Fitting an antibody to the helical face of an HPt domain

The site on this HPt domain-containing protein from Spirochaetota posed a problem of mixed chemistry. Its helices displayed leucine and isoleucine among lysines and glutamates, so a binder had to cover greasy patches without leaving buried charges unpaired. Every structure and binding outcome here was predicted computationally, and none was measured in an assay.

Target sequence: MDANDIFKGMEGIRKEYLINILEQGEKIKTLFLDGNIQNHLPEIRTFAHQISGSGSSYGFEFITEAGRSISSGVKNEEYQDTLKIIQNLLVKIKETVKTL

Starting antibody Fv: VH: EVQLLESGGGLVQPGGSLRLSCAASGFTDDVYYLSWVRQAPGKGLEWVSAINVYLDTTYYADSVKGRFTISRDNSKNTLYLQMNSLRAEDTAVYYCARQTISTFFDADLWGRGTLVTVSS VL: QSVLTQPPSVSAAPGQKVTISCSGSSSIISGLEISWYQQLPGTAPKLLIYDNDERPSGIPDRFSGSKSGTSATLGITGLQTGDEADYYCGTNYGPPVHVVFGGGTKLTVL

Predicted structure:
Amino acid sequence: MDANDIFKGMEGIRKEYLINILEQGEKIKTLFLDGNIQNHLPEIRTFAHQISGSGSSYGFEFITEAGRSISSGVKNEEYQDTLKIIQNLLVKIKETVKTL
Amino acid sequence: EVQLLESGGGLVQPGGSLRLSCAASGFTDDVYYLSWVRQAPGKGLEWVSAINVYLDTTYYADSVKGRFTISRDNSKNTLYLQMNSLRAEDTAVYYCARQTISTFFDADLWGRGTLVTVSS
Amino acid sequence: QSVLTQPPSVSAAPGQKVTISCSGSSSIISGLEISWYQQLPGTAPKLLIYDNDERPSGIPDRFSGSKSGTSATLGITGLQTGDEADYYCGTNYGPPVHVVFGGGTKLTVL
């Protein structure tokens, strides 16, 4: 309610970041399941680049690492392994949000 | 105790409008979506709409897109469903539900529902 | 075709064990978390199982969930007449991502 609570804003900003990545990541997961992954590679690459460039800045190194692994998996056409990386990332984000 | 309570259902003619309300009492920090799920008489459960409580992004089933609008009023802990251009196939009990991160986005709390009947 | 498919009905005697299946493609069943909802006659649904096999607080351990291959399964042991209800499996899927429910299974306790 207090829009100027800077101290609450630090935890709020980190939590909002996680929720945003979770929302995007759940969508990315469903793109792997629709059977036409080739039509979605640009969107998946964009997601991977965004999280690899941002995770560490919010204190979430595991998000940065997942972004790098997703990018590598897409480049190497390792789509089953990449889906597992995404699934594990999303579980860990859910667990992390609970701690904030 | 955390509860959800729907209201605003009733009888309406095809083409008409109706606004459903869902009053939430008690809030937890891990609510991810507030949503509407409907059930036509004698039929199964059908998701209708959801709003992400952190991002305020809204989502709709194709069958209601452009006709229904989900919204909420944080100051009153109330979720709304504005239903326009109603059709006979919209006849259902409408449930309000919360979806939480701790249950992996599953609906862990449901209201008792409100009946909407669309009939001439 | 429906993402999740359930038998329309099952029955068993009090005290017995019953299972309710929820079928889908291998990618859906393997790739997504399955939930189960109980709907007693005249009431709203209640979350029974989430994340394939986890029980919310207050759900007794005679309710269990599992999945393998193309199927998820709800198990109920020590069946009681109060278990007579409709049971729905669910998962989060689709554009947009939302809860997709199976068609439901009516459990009759004879």

Antibody residues are labelled VH or VL and numbered sequentially along each chain; unlabelled residues belong to the target. Initially, CDR-H2 covered Ile19 and hydrogen-bonded to Glu23, CDR-H3 lay against Leu22 and Lys94, and VL surrounded Lys29, Thr30 and Leu33. Each candidate was built from, and compared with, the best design so far, called the baseline.

The first candidate combined VH L55N with VL S30D. The leucine had rested on Ile19 and Asn20, while the serine grazed Gln87. This variant probably bound far less strongly, according to the prediction. No reliable pose emerged, so lost hydrophobic cover over Ile19 was only a plausible explanation.

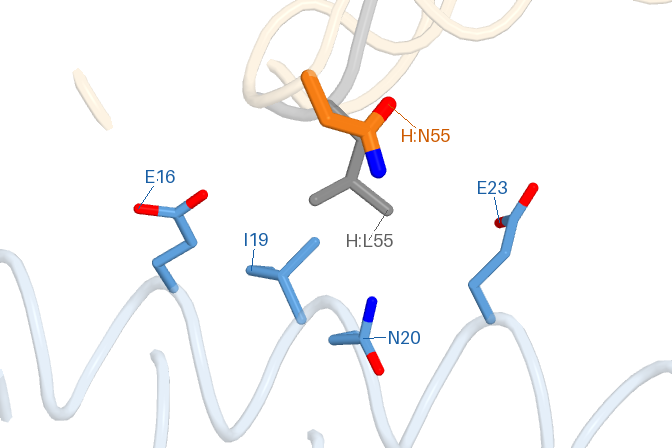
VH L55N is overlaid on the earlier pose near Glu16, Ile19, Asn20 and Glu23, with the old side chain gray, the new orange and target residues blue. The close-ups each come from a single predicted structure, whose polar contacts are dashed; a bond that most other predictions lack is treated as absent in the text.

Next came VL S30F and VL V97I. The serine had brushed Gln87, and the valine Glu26, Lys27 and Thr30. With both acquired, the complex was expected to be much less stable. The antibody could not be placed with confidence; added bulk may have crowded either position.

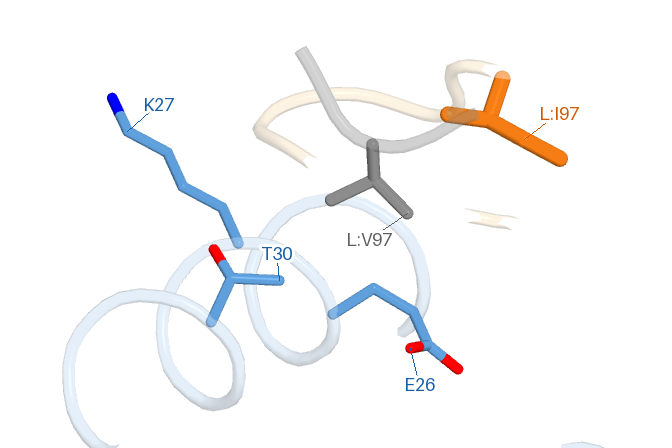
VL V97I is shown near Glu26, Lys27 and Thr30.

VH F104G removed a ring lying on Lys94, while VL G31F added one where only the backbone had bonded to Gln87. It seemed from the prediction that this variant bound far more strongly, and it became the baseline. VH Gly104 scarcely reached Lys94, but VL Phe31 kept the hydrogen bond and nestled against Leu33, Leu83 and Gln87. Covering those leucines probably helped, although the two substitutions were not separated.

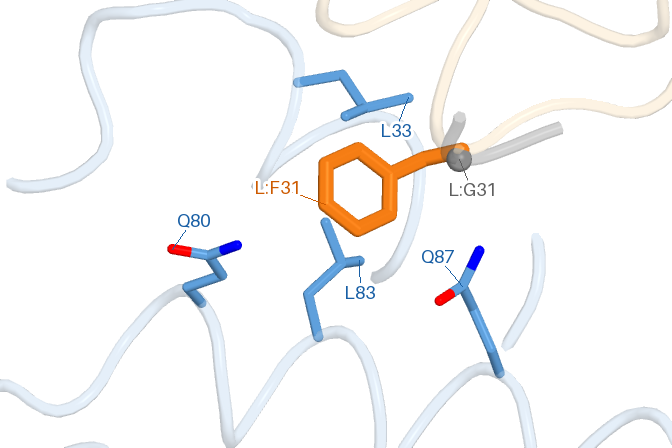
VL G31F is shown with Leu33, Gln80, Leu83 and Gln87.

VH F105M replaced the CDR-H3 ring on Leu22, and VL E33Q neutralized a glutamate that by then only grazed Lys29. The computed verdict was greatly reduced binding. The methionine reached Leu22 and Lys94, the glutamine made no lasting contact, and the pose moved. A flexible chain may have replaced the ring poorly, or the charge near Lys29 may have mattered.

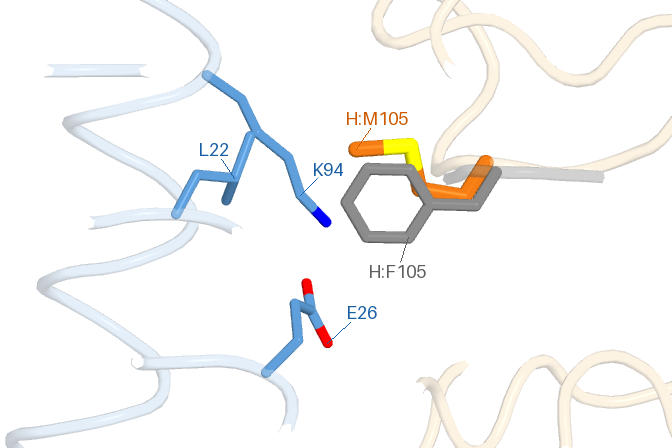
VH F105M is shown with Leu22, Glu26 and Lys94.

VH G104I and VH F105Q changed the glycine near Lys94 and the ring on Leu22. Once they were introduced, the modelled interaction weakened sharply. The isoleucine leaned on Lys94, but the glutamine merely brushed Glu26, and VL Tyr93 lost its packing against Thr30. Uncovering nonpolar Leu22 was a likely cost.

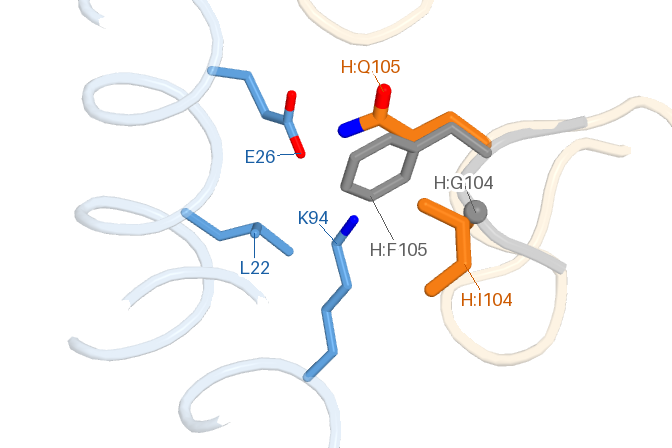
VH F105Q and VH G104I appear beside Leu22, Glu26 and Lys94.

VH T57S trimmed a threonine just touching Glu23, and VL N92L replaced an asparagine with no persistent contact. The variant probably bound more strongly, by prediction, and both substitutions entered the baseline. VH Ser57 hydrogen-bonded to Glu23, while VL Leu92 skimmed Thr30. Losing the methyl group may have let the hydroxyl turn toward the carboxylate.

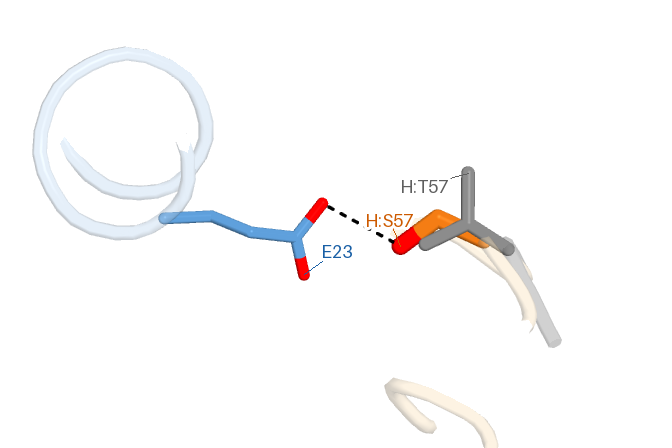
VH T57S is shown with Glu23.

VH Y59R replaced a tyrosine that both lay against Glu23 and hydrogen-bonded to it, while VL I28V shortened a residue then without steady contact. Given this pair, the complex was predicted to be less stable. The arginine formed a salt bridge with Glu23, but the pose shifted and the bridge between VH Asp30 and Lys15 disappeared. The new charge pair apparently did not repay the rearrangement.

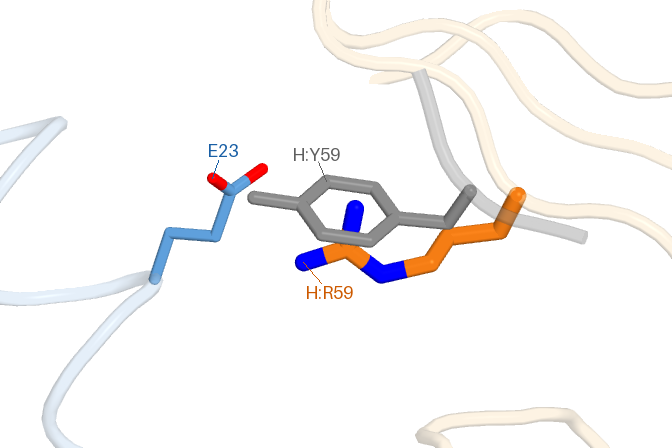
VH Y59R is shown with Glu23.

In CDR-L3, VL Y93N removed a ring from Thr30 and Leu33, and VL P96G removed a proline from Glu23 and Lys27. The modelled variant seemed to bind far less strongly than the baseline. The asparagine made only glancing contacts, the glycine made no steady ones, and the antibody shifted. Lost packing and a floppier loop could both have contributed.

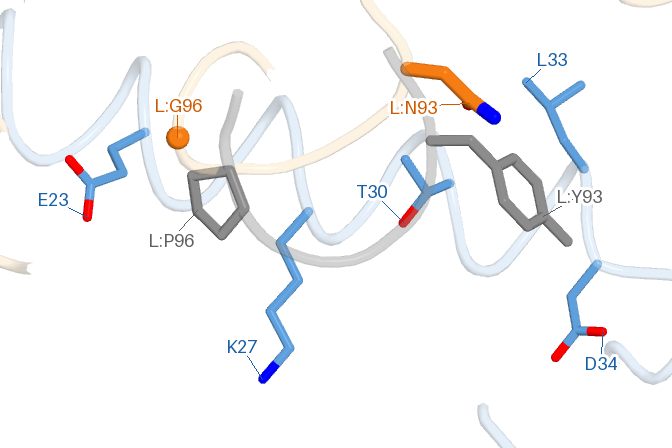
VL Y93N and VL P96G appear with Glu23, Lys27, Thr30, Leu33 and Asp34.

VL Y93N was then paired with VL S27Y, changing the same ring and a serine that grazed Leu33. The predicted verdict was much poorer binding. There was no trustworthy pose to interpret, but the shared substitution cast suspicion on losing VL Tyr93.

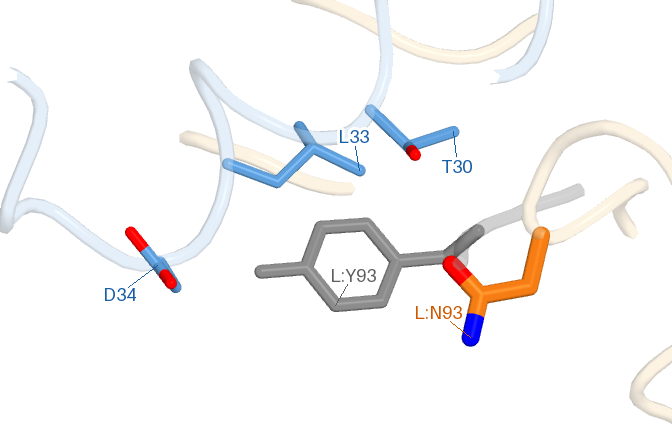
VL Y93N is shown near Thr30, Leu33 and Asp34.

VH L55Q replaced the leucine spanning Glu16, Ile19 and Asn20, while VL Y93H changed the ring over Thr30 and Leu33. With these in place, the computed interaction weakened greatly. The glutamine hydrogen-bonded to Asn20 and the Glu16 backbone, and the histidine kept the ring's contacts and bonded to Asp34. However, VH Ser57 lost its bond to Glu23. The new hydrogen bonds, which had to compete with water, probably could not offset that loss and the reduced cover on Ile19.

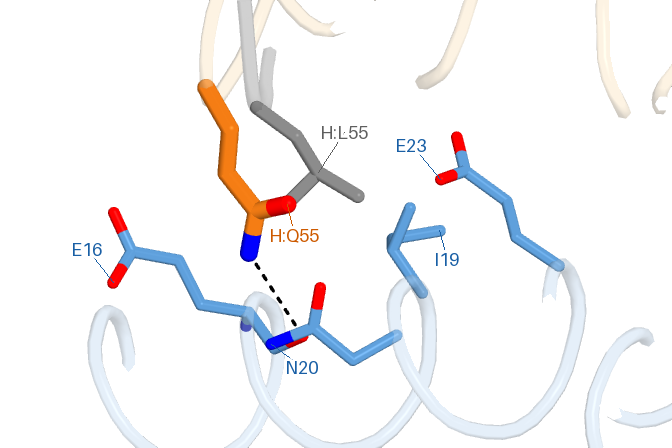
VH L55Q is shown with Glu16, Ile19, Asn20 and Glu23.

VH V53G and VH T100S shrank residues in CDR-H2 and CDR-H3, neither in steady contact with the target. The prediction was that this variant probably bound more strongly, and both were carried forward. Neither new residue engaged the target, though VL Ile28 regained its packing against Leu33. The local contacts did not explain the gain; the loops may have settled more easily.

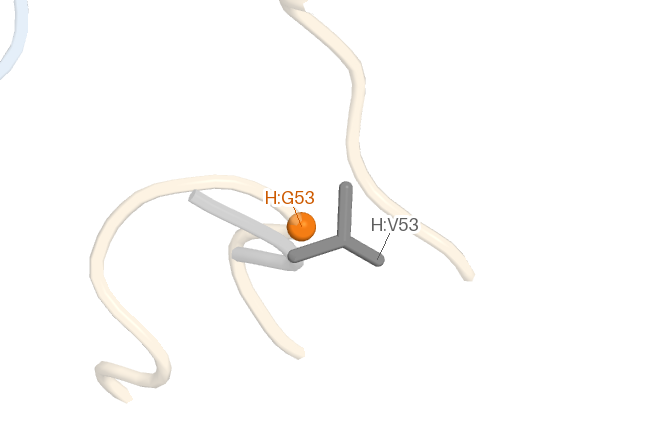
VH V53G is shown with no target residue near enough to draw.

VH Y54W enlarged the ring over Lys15, Glu16 and Ile19, and VH G104A added a methyl near Lys94. With both adopted, the complex was expected to be about as stable as before, so the baseline stood. Each new residue kept its predecessor's contacts, although VL Ile28 slipped from Leu33. Both positions apparently tolerated modest growth.

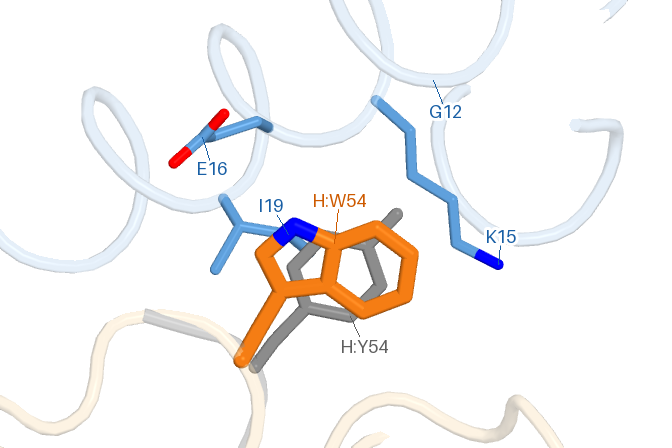
VH Y54W is shown with Gly12, Lys15, Glu16 and Ile19.

VH F105V shortened the side chain on Leu22, and VL G94P replaced a glycine whose backbone bonded to Thr30. In the model, this variant appeared to bind much less strongly than the baseline. Neither replacement held a contact, and VL Phe31 lost its bond to Gln87. Valine was probably too short, while proline, which restricts the backbone and lacks an amide hydrogen, may have distorted its loop.

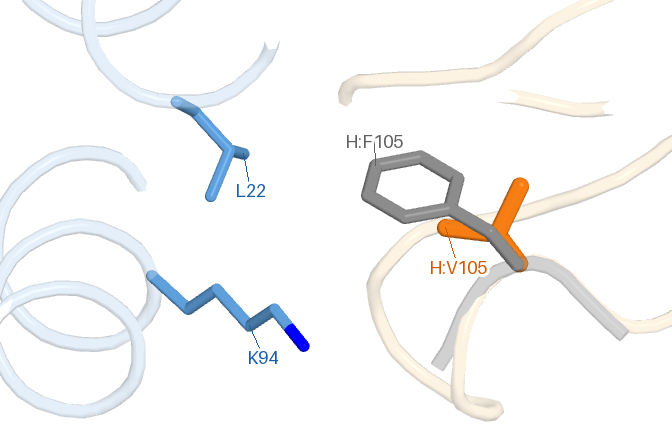
VH F105V is shown with Leu22 and Lys94.

VH Y59V and VH F105L exchanged the rings on Glu23 and Leu22 for aliphatic side chains. The computed verdict was a large drop in binding. The leucine touched Leu22, Glu26 and Lys94, but the valine lost Glu23 and the pose changed. Removing a hydrogen-bond donor from that glutamate was a plausible cause, though either ring could have mattered.

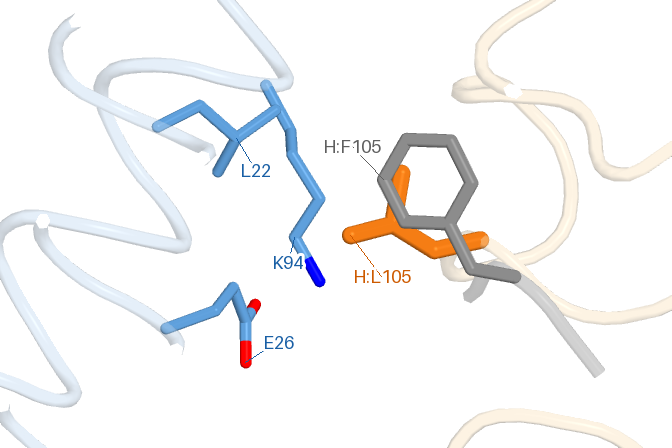
VH F105L is shown with Leu22, Glu26 and Lys94.

VH L55S cut back the leucine on Glu16, Ile19 and Asn20, while VH I101L reshaped a residue resting on Lys94. After these substitutions, the predicted interaction became far weaker. VH Leu101 spread across Lys94, Val97 and Lys98, but VH Ser55 made no steady contact and VH Ser57 lost its bond to Glu23. Wider CDR-H3 contact apparently could not make up for the gap at CDR-H2.

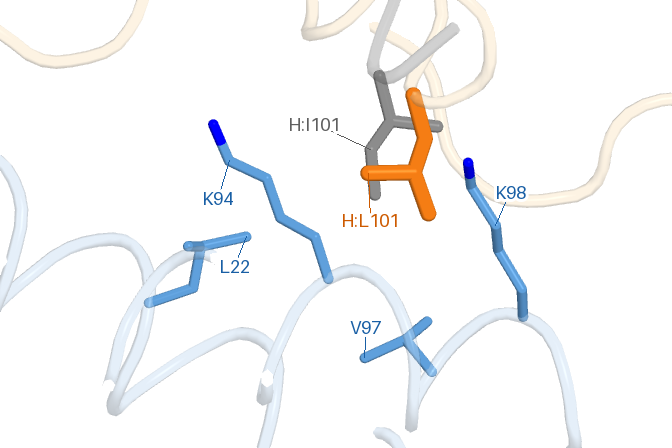
VH I101L is shown with Leu22, Lys94, Val97 and Lys98.

VH N52Y and VL G94Y put tyrosines in place of an asparagine bonded to Glu23 and the glycine bonded to Thr30. Carrying both, the antibody was expected to form a much less stable complex. No dependable pose was found, though the rings may have been too bulky for these close polar contacts.

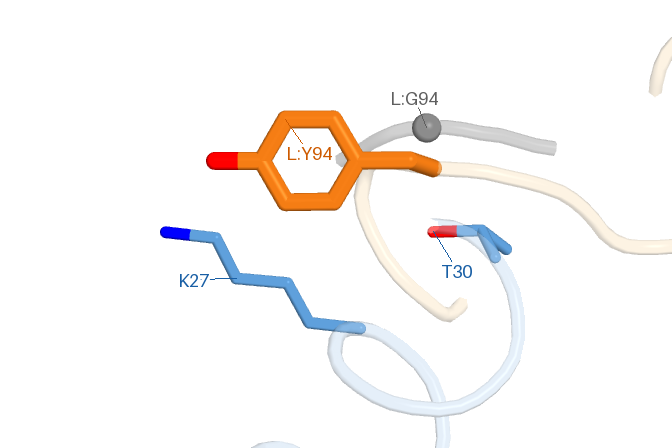
VL G94Y is shown near Lys27 and Thr30.

The best design carried V53G, T57S, T100S and F104G in VH, with G31F and N92L in VL. It had a confidently modelled interface and was predicted to bind far more strongly than the starting antibody.

Final sequences: VH: EVQLLESGGGLVQPGGSLRLSCAASGFTDDVYYLSWVRQAPGKGLEWVSAINGYLDSTYYADSVKGRFTISRDNSKNTLYLQMNSLRAEDTAVYYCARQSISTGFDADLWGRGTLVTVSS VL: QSVLTQPPSVSAAPGQKVTISCSGSSSIISFLEISWYQQLPGTAPKLLIYDNDERPSGIPDRFSGSKSGTSATLGITGLQTGDEADYYCGTLYGPPVHVVFGGGTKLTVL

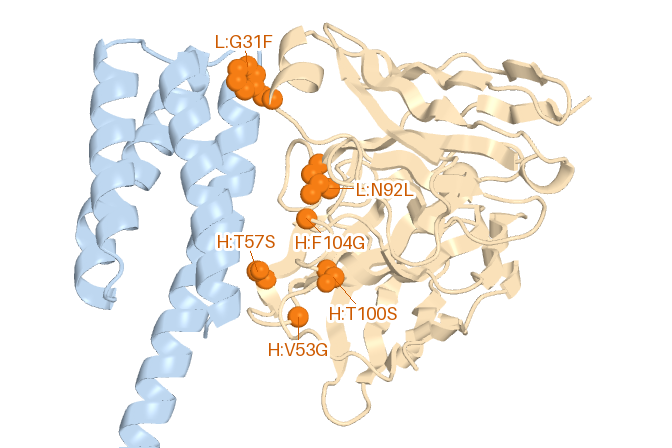
The final complex is shown with the target pale blue, the antibody pale orange and the substituted side chains as orange spheres.

Overall, the predictions favored neutral hydrogen-bond donors around Glu23, supplied by VH Tyr33, VH Asn52, VH Ser57 and VH Tyr59. They also favored nonpolar or aromatic cover on either side: VH Leu55 and an aromatic residue at VH position 54 over Ile19, VH Phe105 on Leu22, VL Phe31 against Leu33 and Leu83, and VL Tyr93 on Thr30. VH Asp30 and VL Glu33 paired with Lys15 and Lys29, while VL Gly94 and VL Pro96 kept CDR-L3 close to the helix.

The predictions disfavored candidates that made VH Leu55 polar, replaced VH Phe105, VH Tyr59 or VL Tyr93, or enlarged VH Asn52 or VL Gly94. Because substitutions always came in pairs, these preferences remained inferences, best supported where several replacements agreed. A new hydrogen bond or salt bridge did not improve predicted binding when established packing was lost along with it.